Side-chain replacements in a nanobody designed against a phosphoribosyltransferase domain

The target was a phosphoribosyltransferase domain-containing protein from Nitriliruptoria.

Target sequence: MIFTDRREAGRLLADALRGEPAVRGADRVVVLAVPRGGLPVAVEVARALEAPLDVAVSRSLRAPHDPEVSIGSVGADGHVEIDDAAVARLGLVEENLRAEIDERRDLVARRLALYREVLEPLDPTGAVAVVVDDGVASGGTATQACGLARRAGADTVVLAVPVASATAVPRLEQAADRVVVLTSPAEFLAVGQAYQEFPQVDDEAALAVLEQAPADSARG

Starting nanobody, numbered sequentially along the chain: QVQLQESGGGLVQAGGSLRLSCTTSGFTSSIKRLSWFRQAPGEEREFVGAIRGSDGSTDYADSVKGRFTISRDNAKNTFYLQMNSLKTEDTAVYYCAAPSGRRGYAGILKTYWGQGTQVTVSS

Computed backbone of the complex, before any changes:
């Protein structure tokens, strides 16, 4: 299955979510988008479910000598997760960890402040939180976002993405109570392969999507 | 009541310049963000650029970067879109928009829109 773009994928994902028992039966559903590419998808989901929308912002902590190696993460809730085994194996010292943590906290705070120009903070306590991204390759980002939702008080965490690597699915099932995936191709190289149009979504594109979302006119 | 009013649109030759104004009134707190959008006939409204209220920083869509500049005059409650090196593809109705206030539990702040001003770029 190949989607035309993130908007079509979001509409199809919303149809699947309407059929999901954890969502259909819920008193309260909230949608948490993974920036940046998850926002065009999540806006369509939130519209279809008539659910409020917020973002799940986090950043991986990077090893000092190899920025592609993760040694943990920082969430917008201030939570810091350290991969102690990676830290020990790489021989990292406390000063290196503190510097990276402080830098990533600043990045997360600045990123969240941008979205607060157009989004009110959402309290997911007691709700079904539907965590949405445009796709999952390794599952690291999705796992961090599900953790944010759980720590914020969600009763049930549903991870919903149009496409996921089949090898990531077991990890996703450990991170979320339910996983909704529209397609899981056997040969998976990148999320963009599931899309005909997959433009880069920078922060301004994501904010513009939110600014143009329909007003809450029907709720009066 | 919150109001946004665009002005300064008109007919201009390709390669020319125009400056649009967005006059704001009725906001109870400082404006966090002012954005410009445009919509050509039969097309979806597209983002042009924005200015942050907090520090005055700006960002632009790739199609206008380097040609368009957003600025603010706090004393006049007015924002400007300076459009240089205009192309026929820039022909559209231009809107200013700002989020204001808290919306219910939708999570998205209500966006107020101006009525728009027509910009026509002739070849």
């Amino acid at each position: 299955m190949i989607f035309t773009d993130r908007r079509e994928a979001g509409r199809l994902l919303a149809d699947a979510l309407r059929g999901e028992p954890a969502v259909r039966g819920a008193d309260r559903v909230v949608v948490l988008a993974v920036p940046r590419g998850g926002l065009p998808v999540a806006v369509e989901v939130a519209r279809a479910l008539e659910a409020p929308l917020d973002v799940a912002v986090s950043r991986s902590l990077r090893a000092p000598h190899d920025p592609e190696v993760s040694i943990g993460s920082v969430g917008a809730d201030g939570h810091v997760e350290i991969d102690d085994a990676a830290v020990a194996r790489l021989g990292l010292v406390e000063e290196n960890l503190r510097a990276e943590i402080d830098e990533r906290r600043d990045l997360v705070a600045r990123r969240l402040a941008l979205y607060r120009e157009v989004l009110e903070p959402l309290d997911p306590t007691g709700a079904v939180a539907v965590v949405v991204d445009d796709g999952v390759a390794s599952g690291g980002t999705a796992t961090q976002a599900c953790g944010l939702a759980r720590r914020a008080g969600a009763d049930t965490v549903v991870l919903a993405v149009p496409v996921a690597s089949a090898t990531a699915v077991p990890r996703l099932e450990q991170a979320a109570d339910r996983v909704v995936v529209l397609t899981s191709p056997a040969e998976f190289l990148a999320v963009g392969q599931a899309y005909q149009e997959f433009p880069q979504v920078d922060d301004e594109a994501a904010l513009a999507v939110l600014e143009q979302a329909p007003a809450d006119s029907a709720r009066g | 009541q919150v109001q946004l009013q665009e002005s300064g649109g008109g007919l201009v030759q390709a390669g020319g310049s125009l400056r649009l104004s967005c006059t704001t009134s009725g906001f109870t707190s400082s404006i966090k963000r002012l954005s410009w959008f445009r919509q050509a006939p039969g097309e979806e409204r597209e983002f042009v650029g924005a200015i942050r209220g907090s520090d005055g920083s700006t960002d632009y869509a790739d199609s206008v970067k380097g040609r368009f500049t957003i600025s603010r005059d706090n004393a006049k409650n007015t924002f400007y879109l300076q459009m240089n090196s205009l192309k026929t593809e820039d022909t559209a109705v231009y809107y200013c928009a700002a989020p204001s206030g808290r919306r219910g539990y939708a999570g998205i702040l209500k966006t107020y829109w101006g009525q728009g001003t027509q910009v026509t770029v002739s070849s």

All structures and effects on binding were computed predictions rather than measurements.

The first candidate, L109I in the binder's CDR3, was predicted to bind less tightly than the starting design, which served as the reference. L109 had formed a main-chain hydrogen bond with target V118 and rested against V118 and E120. Isoleucine kept these contacts and also reached target L119, so the contacts did not explain the decline. Leucine was retained.

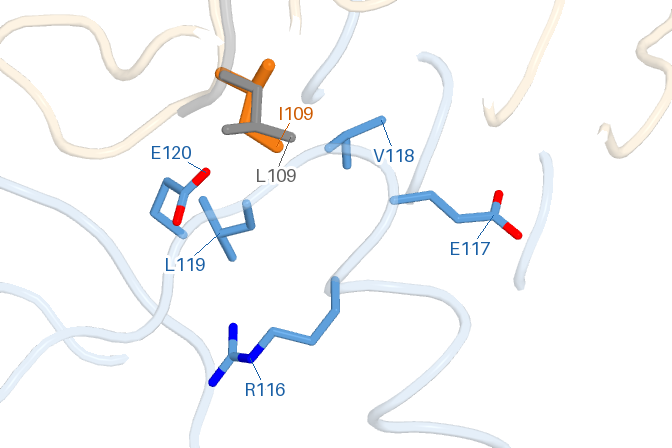
L109I beside target V118, L119 and E120, with the old side chain in gray, the new one in orange and target residues in blue. The close-ups each come from a single predicted structure, whose polar contacts are dashed; only those that persist from model to model count as bonds in the text.

Given R52A in CDR2, the next candidate was expected to fall far short of the reference in binding the target. R52 had lain against target L114 and E117 and formed a salt bridge with the latter. Alanine has neither the reach nor the charge to do this, which probably accounted for the loss, although the candidate could not be placed reliably on the target.

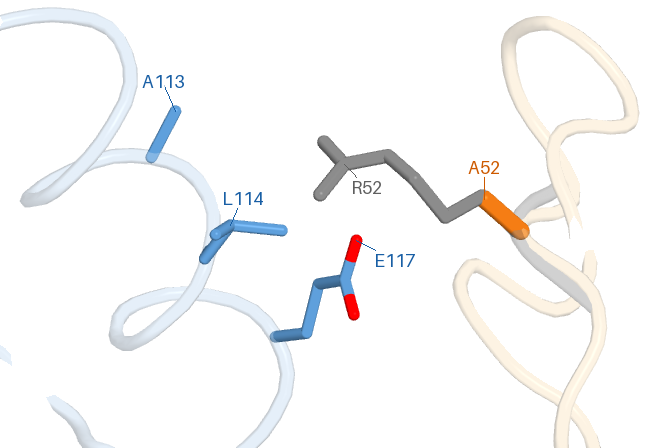
R52A superimposed on the reference pose, near target A113, L114 and E117.

R52Y, at the same position, greatly weakened predicted binding, and again no dependable binding mode emerged. Tyrosine offers bulk and a hydroxyl group but cannot form a salt bridge with target E117. Since a small and a large neutral residue both fared poorly, the positive charge of R52 appeared to matter, and the arginine stayed.

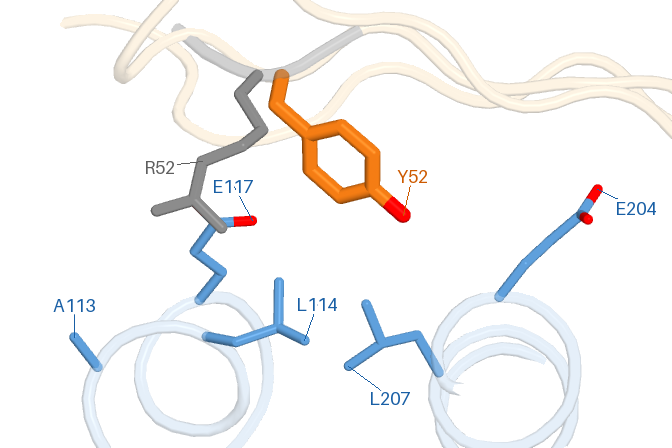
R52Y with target L114, E117, E204 and L207.

Bearing R33F/A106V, in CDR1 and CDR3, the binder was predicted to bind far less strongly. In the reference, R33 sat in an acidic cluster, forming salt bridges with target E117, E204 and E211 while touching L207. The backbone of A106 was hydrogen-bonded to that of target L53. The candidate's pose was uncertain. A nonpolar ring among glutamates was a plausible cause, but its effect could not be separated from that of the valine.

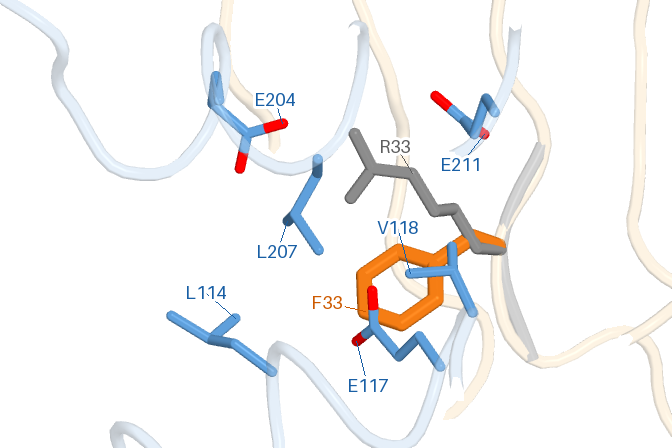
R33F superimposed on the reference pose, among target E117, E204, L207 and E211.

In brief, the prediction for S35K/T111Y was much worse binding. S35 in CDR1 had formed a hydrogen bond with target E211, and T111 in CDR3 had only grazed the same residue. No trustworthy arrangement of the complex was obtained. Although lysine could in principle pair with a glutamate, both replacements added considerable volume, and either might have crowded the target helix carrying E211.

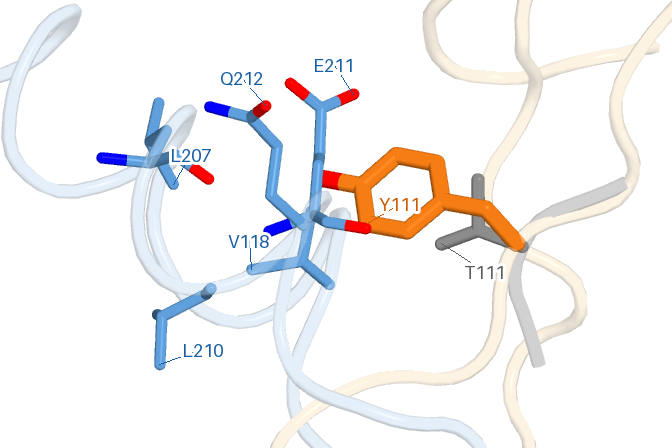
T111Y superimposed on the reference pose, near target L210, E211 and Q212.

In the R33Y candidate, predicted recognition of the target was far poorer than in the reference, and the binder's position was unresolved. This candidate isolated position 33 and showed that an aromatic residue there was enough to cause a large loss. The likely reason was that tyrosine, like phenylalanine, could not replace the salt bridges to target E117, E204 and E211.

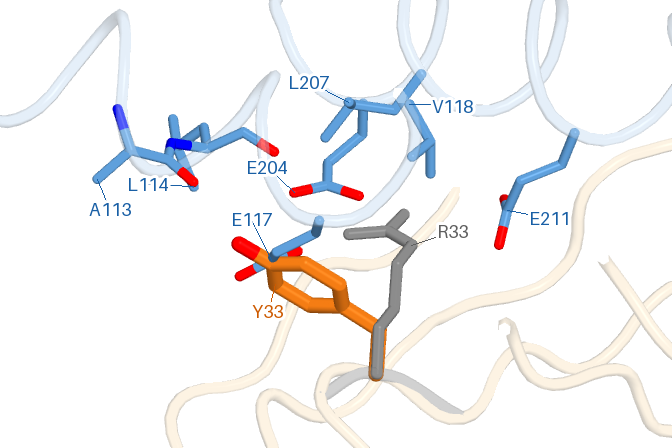
R33Y superimposed on the reference pose, among target E117, E204, L207 and E211.

Taken as a pair, R33K/R103N gave a candidate expected to bind less tightly than the reference. K33 preserved the salt bridges with target E117 and E211 but lost the one with E204, along with the packing against L207 and E211. In CDR3, R103 had only brushed target E120 and S217, and N103 made no lasting contact. Binder F47 also lost its contact with target A208. The decline was milder than with aromatic residues at position 33, suggesting that charge preserved the pose while arginine's broader head group spanned the cluster better. A contribution from R103N could not be excluded.

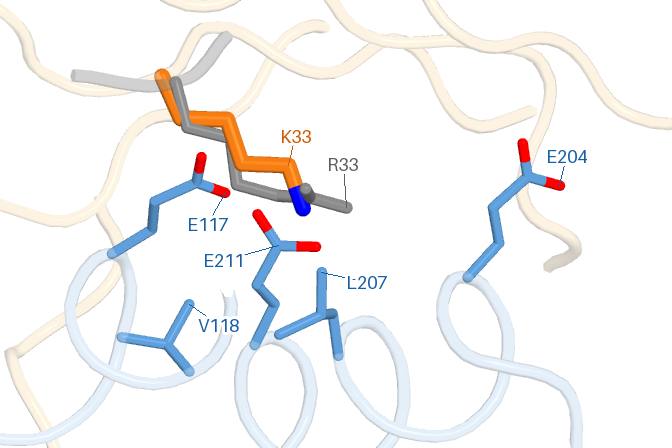
R33K among target E117, E204, L207 and E211.

Given P99L/R103S, both in CDR3, the candidate was expected to fall well below the reference in binding. P99 had made only glancing contact with target E117, V118 and E211, and R103 was similarly peripheral, so lost contacts hardly explained why no reliable pose was found. Proline restricts the backbone and may have held the loop in shape, but the pair did not isolate that effect.

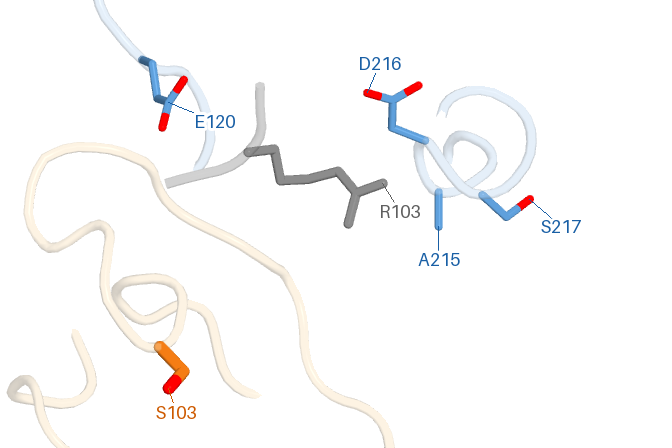
R103S superimposed on the reference pose, near target E120, D216 and S217.

R103S/A106S greatly strengthened predicted binding. S103 formed a hydrogen bond with target E120, which the arginine had scarcely engaged. S106 kept the main-chain bond with target L53 and added hydrogen bonds to D216 through its backbone and side chain. Nearby, the backbone of binder G104 bonded to target D216, binder Y105 met target A51, and binder I108 met target L53. Small hydroxyl side chains apparently suited these carboxylates and let the loop settle more closely, though neither serine could be credited alone. The presence of R103S here also pointed to P99L as the likelier cause of the preceding loss. This candidate became the reference.

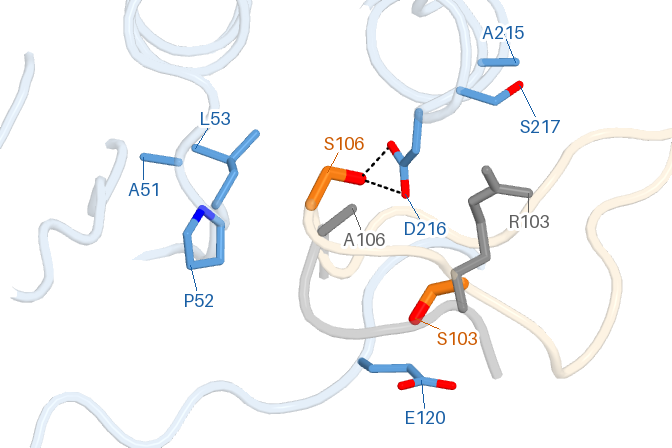
R103S and A106S with target A51, L53, E120 and D216.

With Y105R added in CDR3, the binder was predicted to bind more strongly. Y105 had rested against target E50, A51 and D216. Arginine gave up that packing, kept the backbone hydrogen bond to D216, and lay along target R219, forming a hydrogen bond with its backbone. No salt bridge appeared, so the gain probably reflected the reach and hydrogen bonding of arginine more than charge pairing. The replacement was carried forward, making R103S/Y105R/A106S the reference.

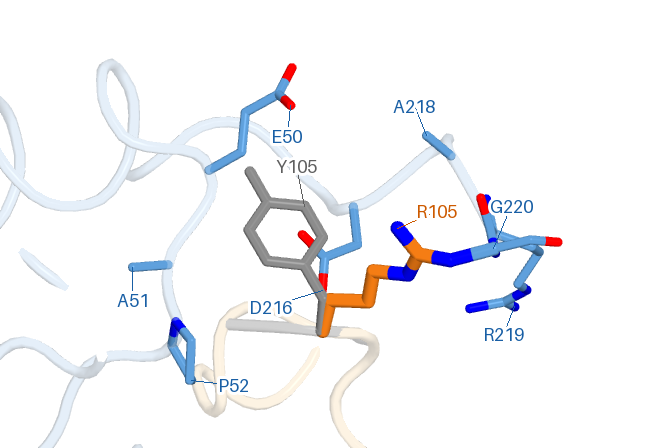
Y105R with target E50, A51, D216 and R219.

For P99H, the computed outcome was, in short, far worse. Where proline had hardly met the target, histidine pressed against target V118 and E211 and formed a hydrogen bond with E211. Farther along the loop, however, binder G104 lost its backbone bond to target D216. Together with the earlier candidate containing P99L, this suggested that the loop shape set by proline was worth more than added local contacts.

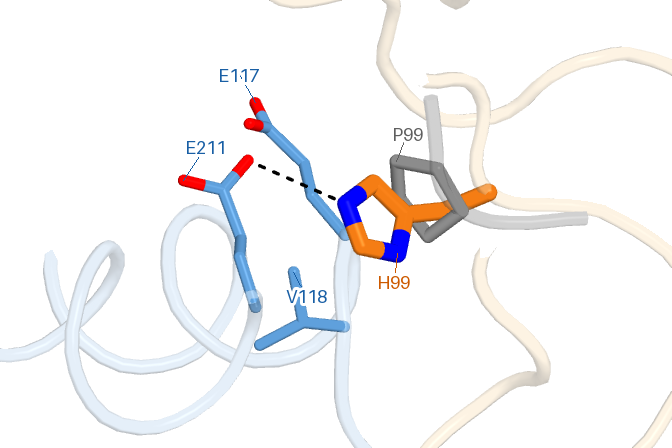
P99H beside target E117, V118 and E211.

In the R102S/R105F candidate, modelled recognition of the target was poorer than in the reference. CDR3 position 102 only skimmed target E120 with either side chain. F105 lay against target E50, A51 and P52, much as the original tyrosine had, and the contacts with target R219 disappeared. The backbone bonds from binder positions 104 and 105 to target D216 were also lost. These changes implicated R105F, although R102S was not tested separately.

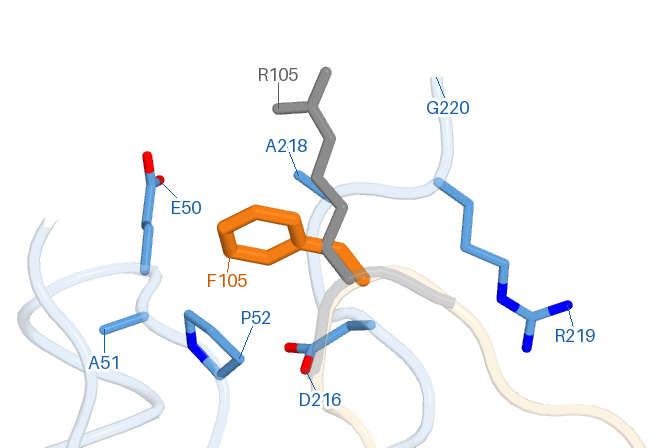
R105F with target E50, A51, P52, D216 and R219.

Taken together, the CDR3 replacements S106I/I108M were predicted to make binding much less tight. I106 touched target L122 but lacked the serine's hydrogen bonds to L53 and D216. M108 stayed against target L119 and reached A213 while leaving L53 and L210. Binder S103 no longer packed against target E120, and binder G104 and R105 lost their backbone bonds to target D216. The loop seemed to have been unseated, whether by nonpolar bulk at 106, a poorer hydrophobic fit at 108, or both.

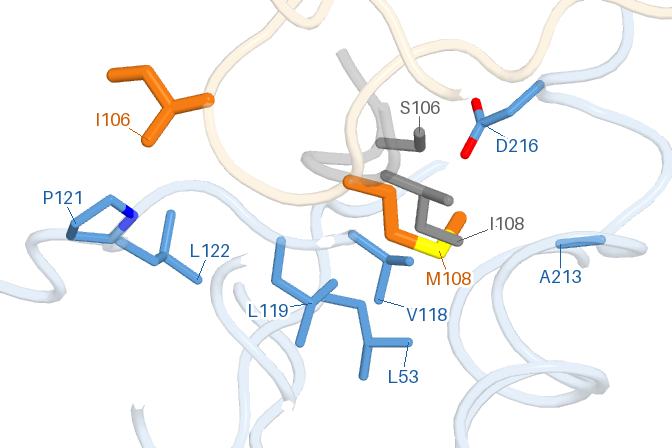
S106I and I108M with target L53, L119, L122, A213 and D216.

Given K32H/R105K, the candidate was expected to fall short of the reference in binding. K32 in CDR1 had rested against target E117, whereas histidine made no persistent contact. K105 merely grazed target P52 and A215, without the arginine's bonds to D216 and R219, and binder G104 again lost its bond to target D216. Positive charge alone thus appeared insufficient to reproduce the contacts of R105, though either replacement could have caused the decline. Neither was kept.

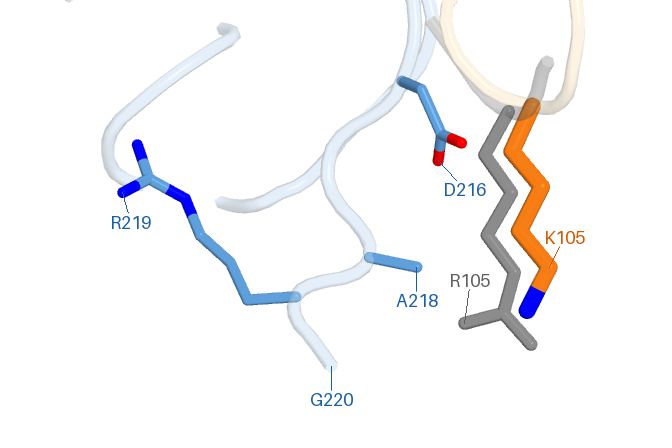
R105K near target D216, A218 and R219.

The best design overall was R103S/Y105R/A106S. Its interface was modelled with confidence, and it was predicted to bind far better than the starting nanobody.

Final sequence: QVQLQESGGGLVQAGGSLRLSCTTSGFTSSIKRLSWFRQAPGEEREFVGAIRGSDGSTDYADSVKGRFTISRDNAKNTFYLQMNSLKTEDTAVYYCAAPSGRSGRSGILKTYWGQGTQVTVSS

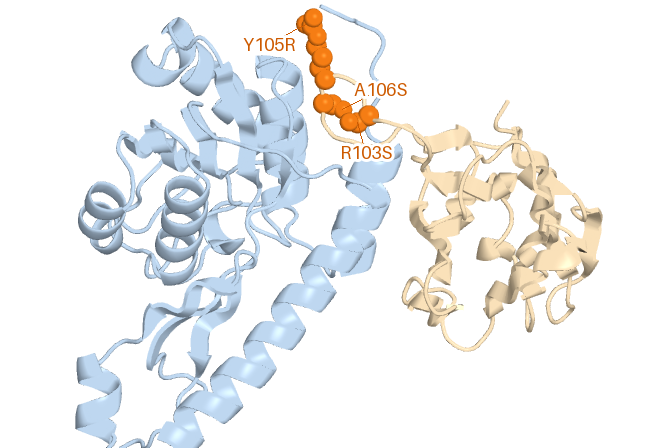
The final complex, with the target in pale blue, the binder in pale orange and the side chains of R103S/Y105R/A106S as orange spheres.

Overall, the predictions favored arginine at binder positions 33 and 52, with R33 spanning target E117, E204 and E211 and R52 also pairing with E117. In CDR3 they favored small hydroxyl side chains at 103 and 106, facing target E120 and D216, and arginine at 105, reaching the backbone of target R219. They also favored keeping P99 for its apparent structural role, I108 against target L53, L119 and L210, and L109 against target V118. Binder S35 supplied a compact polar contact to target E211. The framework aromatics F37, F47 and W113 covered the same target helix, and binder E44 paired with target R7, but these framework positions were never varied. The predictions disfavored neutral residues at 33 or 52, isoleucine at 109, combined added bulk at 35 and 111, and CDR3 changes that gained local packing while losing the loop's hydrogen bonds to target D216.